# Fitting a minibinder to the sheet of an LppA-like lipoprotein

A histidine lies on one strand of the LppA-like lipoprotein from Frigoribacterium, offering both a flat ring to lean against and nitrogens for hydrogen bonding. Our 71-residue minibinder covers that spot. All structures here are models, so every effect on binding is a prediction rather than a measurement.

Target: MRADRAARAATLAVVAVTSLGGCSTVGLSNSTSATPVVSQQTLAEIKPVVKGIEQEVAAFVPLDLVAGEVYSAGGSISDCAPGAVSWGSHTAVPVSRPPDLDELTAELRARWSRAGDFEVDLTEGSTQEPRLILRSPVLGDYYVEMIEESLQVASFSTCFAYDEERDGYAWEIFAE

Starting binder: MIKYLENPEMLLLYKQNPDFQKEFKEIMEKGDEDEEKQKKKMEKLLKKYRDKMTPKQRIDAHFFKMLLFGR

The predicted pose of the binder on its target:
Amino acid sequence: MRADRAARAATLAVVAVTSLGGCSTVGLSNSTSATPVVSQQTLAEIKPVVKGIEQEVAAFVPLDLVAGEVYSAGGSISDCAPGAVSWGSHTAVPVSRPPDLDELTAELRARWSRAGDFEVDLTEGSTQEPRLILRSPVLGDYYVEMIEESLQVASFSTCFAYDEERDGYAWEIFAE
Amino acid sequence: MIKYLENPEMLLLYKQNPDFQKEFKEIMEKGDEDEEKQKKKMEKLLKKYRDKMTPKQRIDAHFFKMLLFGR
């Protein structure tokens, strides 16, 4: 049930907010024959790659639709496998009207230098609004959808091996 | 306390709004054993502060929902 979400609920929001020394990990039994690939990149190496791709995608919003200052924010980590996390961040482009995601997808396929690295899925998100998903096992997943009159690109890195001493504690990463 | 903070809007407000945090703690500290009354107080608390969230804060809350509970 929670193998691919094992650290999400227990380790990120509540533990980081209410108890800085506390560590709550779910004991997972899962060595499977289809073990997920875990990148050996560091958090410092992953952040600029993810933010760069995120901003490349956000730049495809037609300029005539841009209605305000682009909001870009760092994020945090979430568990994705034993000893491994994913880094997430997001950028939001205020728009005067929702961009047509079919047209955005066509422009990405035609002109985005990374188009060949990503599988493209245009579907409905949890809010039943149109959602574009760009998936790469090595470059991460990028979710494009309307939130609060902005087009948000929410980015999630590939799963990478996490080391608290090397990469920093979750509460320090969140506070950034 | 933890169950209410699994809601990303509640969590964001708890972290960023001192008045919300104070009212949240007061509800939890009364020791009301009636879960339905406590739940309704929390629903009213969230409603009171939700209209005060900025668009950026609501965008952040949506991102944290994706990060915490799946995409």

The histidine is the target's His90, and the binder initially meets it and the surrounding sheet with helix 4. Each round mutates the reference, meaning the best binder so far, and is compared with it.

## Helix 4 and the chain ends

Round 1 tries p.Ile59Thr + p.Leu67Ala in helix 4. Ile59 rests against the target's Ala92, Ile147 and Glu148, and Leu67 against its Ser76, Ser78 and Phe156. The design ranks lower and is dropped. Its placement is too uncertain to read contacts from, though stripping nonpolar surface from the helix is a plausible cause.

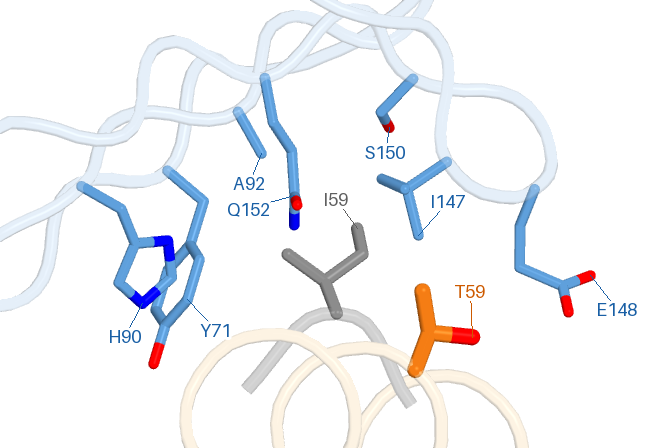
Close-up of p.Ile59Thr near Ala92, Ile147 and Glu148, with the old side chain gray, the new one orange and target residues blue. In every panel, a dashed line is a polar contact in that particular model; the discussion ignores those that don't recur across predictions.

Round 2 brings p.Ile2Val + p.Arg71Pro. Ile2 has no lasting contact, while the terminal Arg71 lies against the target's Tyr143 and Phe156. Computed binding goes up, making this the reference. Pro71 keeps those aromatic partners and adds a backbone hydrogen bond to the target's Arg131. Val2 only grazes the surface, but the binder shifts and its Lys3 pairs backbones with the target's Ile77. Either mutation could be responsible.

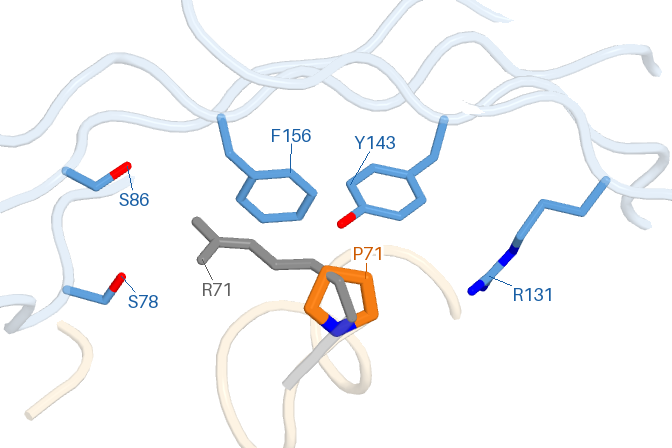
Close-up of p.Arg71Pro with the target's Arg131, Tyr143 and Phe156.

In round 3 the mutations are p.Met1His + p.Lys56Gln. Met1 touches the target's Glu172 and Phe174, with a backbone hydrogen bond to Asp79; Lys56, in helix 4, leans on the target's Tyr71. This pair is expected to reduce affinity and is discarded. Gln56 keeps its partner, but His1 finds none and the Lys3 backbone pairing disappears, suggesting a loosened N-terminus.

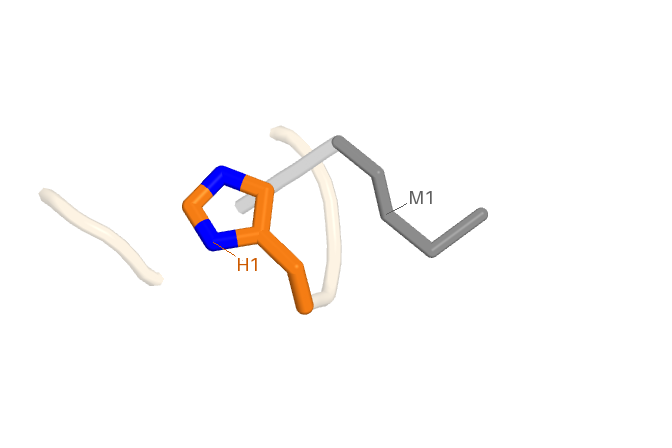
Close-up of p.Met1His, the old binder overlaid on the new pose, with no target residue near enough to draw.

## Positions 3 and 60

Round 4 tests p.Lys3Arg + p.Asp60Glu. Lys3 binds the target's backbone at Ile77 and also touches its Ser76, Ala170 and Glu172. Asp60, in helix 4, hydrogen-bonds to the target's Tyr71 and His90. The result ranks far lower, so the reference stands. Glu60 retains only Tyr71, and Arg3 has no stable partner in the shifted complex. The longer acid may fit poorly beside His90.

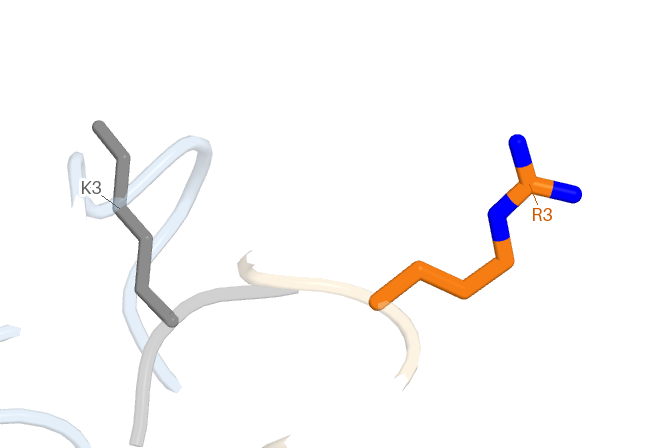
Close-up of p.Lys3Arg, the old binder overlaid on the new pose, with no target residue within drawing range.

Round 5 changes the same residues, with the same starting contacts, through p.Lys3Arg + p.Asp60Ser. Predicted affinity is enhanced, and both mutations carry forward. Arg3 lies against the target's Ile77 and Ala170, Ser60 bonds to its Tyr71, and the binder's Asn7 now hydrogen-bonds to His90 and the target's Gly74 backbone. Only position 60 differs from round 4, so serine clearly beats glutamate here, perhaps by leaving room for Asn7.

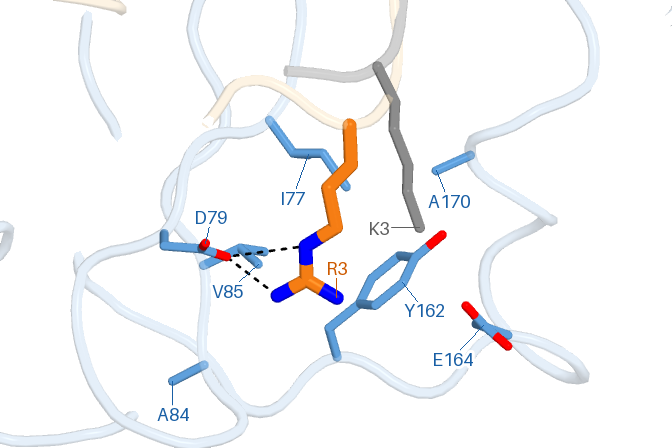
Close-up of p.Lys3Arg with the target's Ile77, Asp79 and Ala170.

## The sheet face and its rim

Round 6 introduces p.Phe24Val + p.Phe63Lys. Phe24, in helix 2, has no regular partner; Phe63, in helix 4, covers the target's Gly88, Ser89, His90, Ala154 and Phe156. Computed binding goes down sharply, and neither is kept. Val24 reaches the target's Phe174, while Lys63 spans the old patch and bonds to the target's Ser155 backbone. However, Asn7 loses His90 and Gly74. Burying a charge in place of an aromatic ring is probably costly.

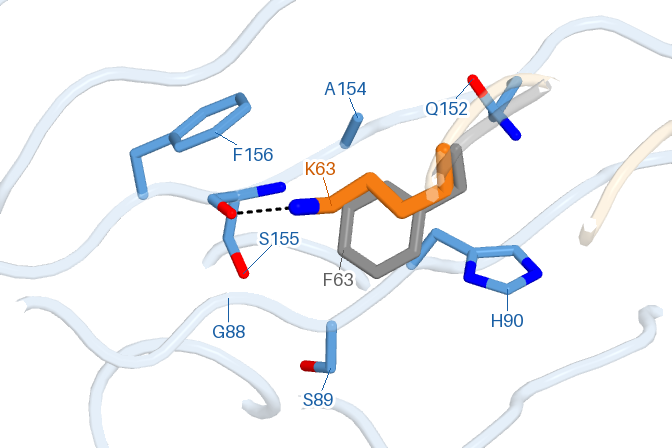
Close-up of p.Phe63Lys over the target's Gly88, His90, Ala154, Ser155 and Phe156.

For round 7, p.Glu6Arg + p.Lys15Tyr replaces a glutamate that salt-bridges to the target's Lys47 and touches its Trp87, plus a helix 1 lysine that brushes its Glu176. The variant ranks lower and is set aside. Tyr15 meets the target's Phe174, but Arg6 is left unpartnered and Asn7 again loses His90. A positive charge likely suits the neighborhood of Lys47 poorly.

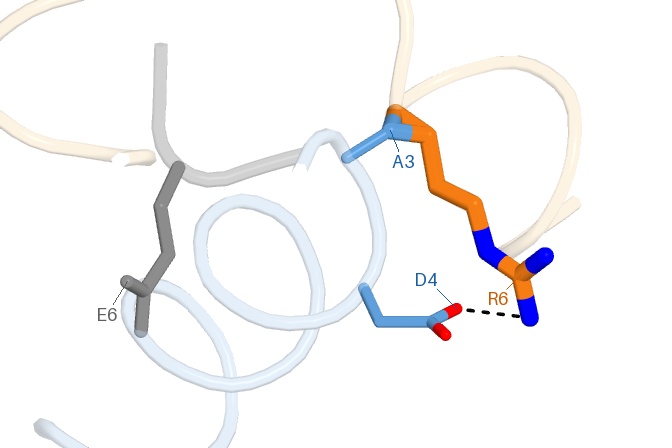
Close-up of p.Glu6Arg, the old binder overlaid on the new pose, with the target's Ala3 and Asp4.

Round 8 applies p.Tyr4Gly + p.Pro71Gly. Tyr4 skims the target's Gly75 and Ser76, while Pro71 contacts its Arg131, Tyr143 and Phe156. The ranking is essentially unchanged, and the reference stays. Gly71 gives up the aromatic contacts but keeps the bond to Arg131, and the Gly4 backbone bonds to Ser76. Main-chain interactions may offset the missing side chains.

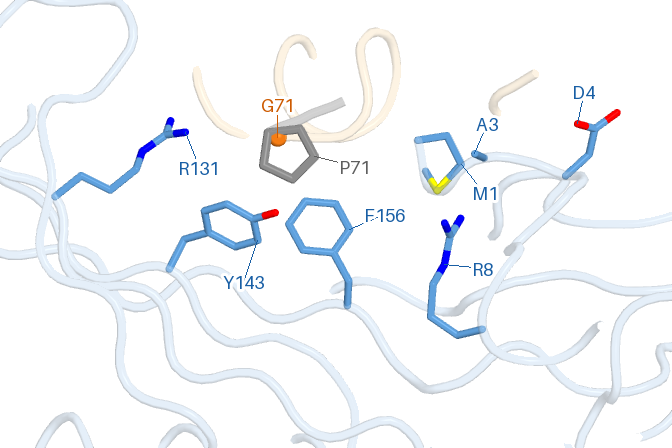
Close-up of p.Pro71Gly with the target's Arg131, Tyr143 and Phe156.

Round 9 pairs p.Tyr4Phe + p.Ile59Leu. Tyr4 is only lightly engaged, and Ile59 sits against the target's Ala92 and Glu148. Computed binding goes down, so both are dropped. Phe4 still just skims the target's Ser76, while Leu59 keeps Ala92 and trades Glu148 for the target's Ile147 and Ser150. The binder shifts, but these contacts do not explain the decline.

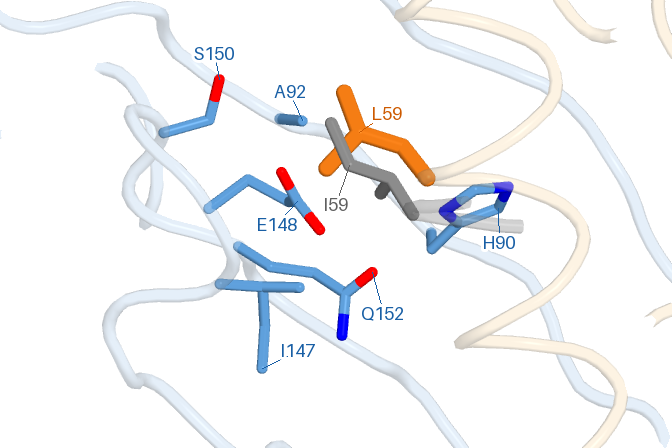
Close-up of p.Ile59Leu among the target's Ala92, Ile147, Glu148 and Ser150.

## The N-terminal loop and the flanking helices

Round 10 makes p.Asn7Asp + p.Lys47Glu. Asn7 hydrogen-bonds to the target's Tyr71, His90 and Gly74 backbone; the binder's own Lys47, in helix 3, has no consistent contact. Expected affinity holds level, leaving the reference in place. Glu47 is equally detached, and Asp7 keeps Tyr71 and His90 but loses Gly74, plausibly because aspartate lacks the amide hydrogen-bond donor.

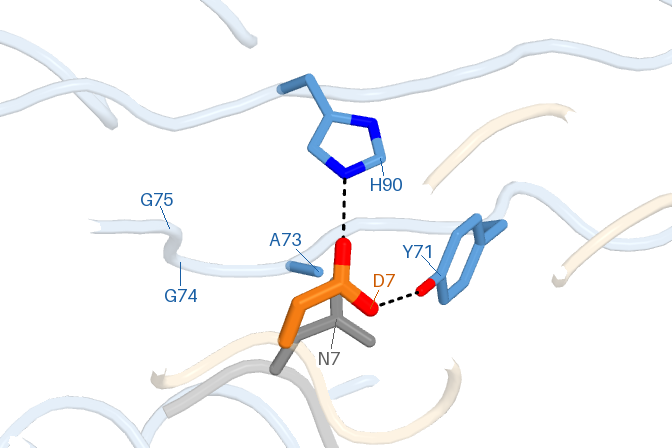
Close-up of p.Asn7Asp with the target's Tyr71, Gly74 and His90.

With p.Val2Ala + p.Asn7Gln, round 11 alters that same asparagine and a valine that grazes the target's Ser76, Ile77 and Ser78. It ranks about the same and is not adopted. Ala2 loses touch, and Gln7 merely rests on the target's Gly75. The Asn7 hydrogen bonds therefore seem dispensable.

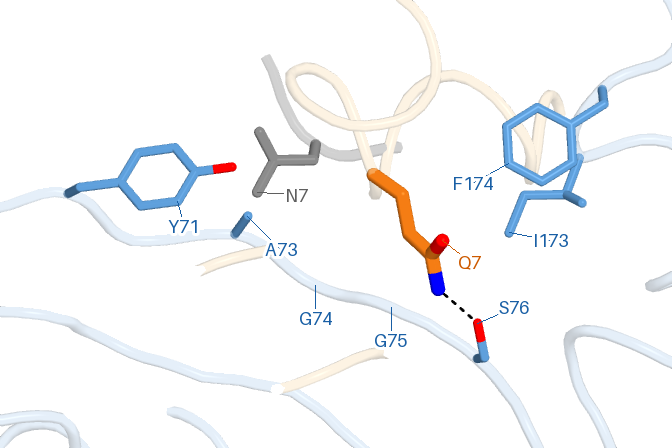
Close-up of p.Asn7Gln near the target's Tyr71, Gly74 and Gly75.

Round 12 tries p.Gln21Lys + p.Leu46Tyr, in helices 2 and 3, where neither original residue holds on to the target. The pair is expected to enhance affinity and becomes the reference. Lys21 brushes the target's Ile173 and Glu176, while Tyr46 stays out of contact. Elsewhere, the binder's Tyr4 settles against the target's Leu43 and Trp87, and its Phe64 against Gly75. The benefit may be indirect, and neither mutation can be singled out.

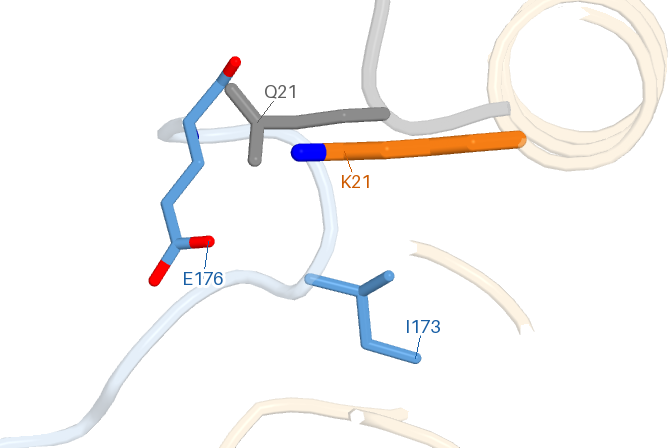
Close-up of p.Gln21Lys beside the target's Ile173 and Glu176.

Round 13 combines p.Glu6Asp + p.Asn7Asp. Glu6 contacts the target's Lys47, Trp87 and Gly75 backbone, and Asn7 its Tyr71, His90 and Gly74. Computed binding goes down steeply; the reference remains. Neither aspartate holds a contact, and the binder's Arg3 loses the target's Ile77 and Asp79. Since Asp7 was tolerated in round 10, the adjacent short acids may together unsettle the loop.

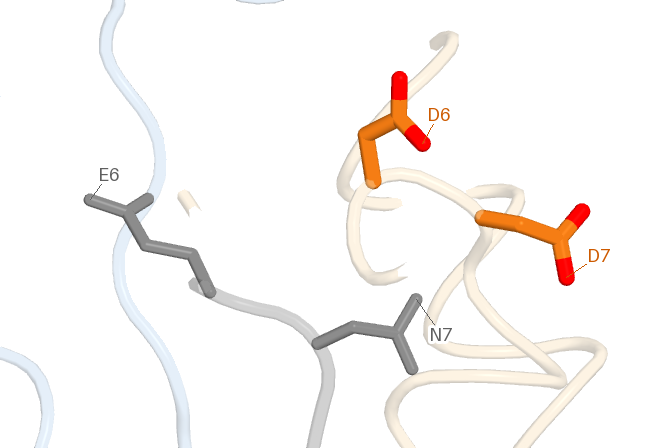
Close-up of p.Glu6Asp + p.Asn7Asp, the old binder overlaid on the new pose, with no target residue close enough to show.

## Across the sheet, from loop to helix 4

Round 14 tests p.Glu6Asp + p.Ile59Val, shortening the partner of the target's Lys47 and the isoleucine against its Ala92, Ile147 and Glu148. Computed binding hardly moves, and the reference is retained. Val59 touches only Glu148, while Asp6 preserves the salt bridge and pairs with the target's backbone at Gly74 and Gly75. This points to the combination as the problem in round 13.

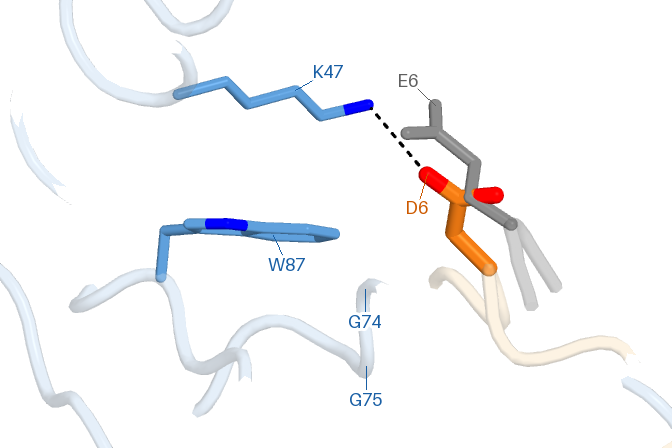
Close-up of p.Glu6Asp with the target's Lys47, Gly74, Gly75 and Trp87.

In round 15, p.Tyr14Ile + p.Phe63Asn replaces a helix 1 ring resting on the target's Ile173 and the ring covering its sheet from Gly88 to Phe156. The design ranks lower and is not kept. Ile14 only skims the target's Phe174. Asn63 hydrogen-bonds to His90 but abandons the rest of the patch, and Asn7 loses its bonds. As with lysine, a polar group seems a poor substitute for the ring.

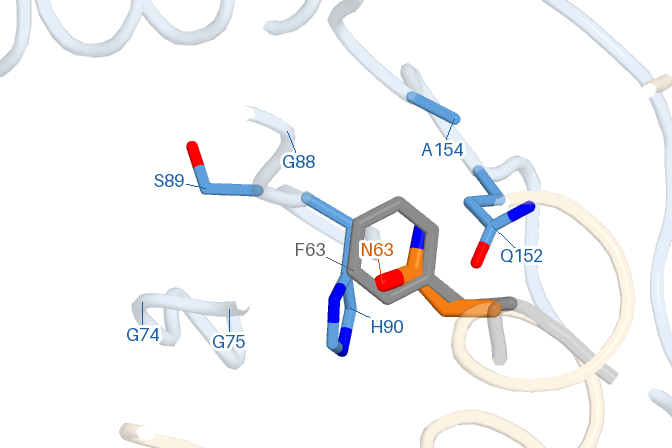
Close-up of p.Phe63Asn with the target's Gly88, Ser89, His90 and Ala154.

## What this target wants

The best design is the one from round 12, carrying p.Ile2Val + p.Lys3Arg + p.Gln21Lys + p.Leu46Tyr + p.Asp60Ser + p.Arg71Pro. It ranks far higher than the start, and its interface is modeled with confidence.

Final binder: MVRYLENPEMLLLYKQNPDFKKEFKEIMEKGDEDEEKQKKKMEKLYKKYRDKMTPKQRISAHFFKMLLFGP

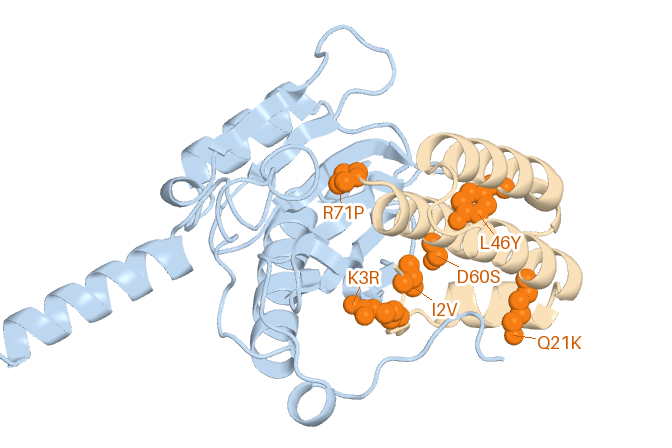
The whole final complex, target pale blue and binder pale orange, with side chains that differ from the start as orange spheres.

The predictions favor a nonpolar face on helix 4: Phe63 over the target's Gly88, His90 and Ala154, Met66 and Leu67 against its Phe156, and isoleucine or valine at binder position 59. Position 60 does well with a small serine that can bond to the target's Tyr71. At the rim, the binder's Arg58 and His62 meet the target's Glu148 and Glu145, and helix 2 covers its Phe174.

They also favor an attached N-terminal loop, with Arg3 by the target's Ile77 and Asp79 and an acid at position 6 facing its Lys47. Binder positions 7 and 71 appear more forgiving. Although mutations were always tested in pairs, the models argue against lysine or asparagine at 63, glutamate at 60, arginine at 6, threonine at 59 together with alanine at 67, and aspartates at both 6 and 7.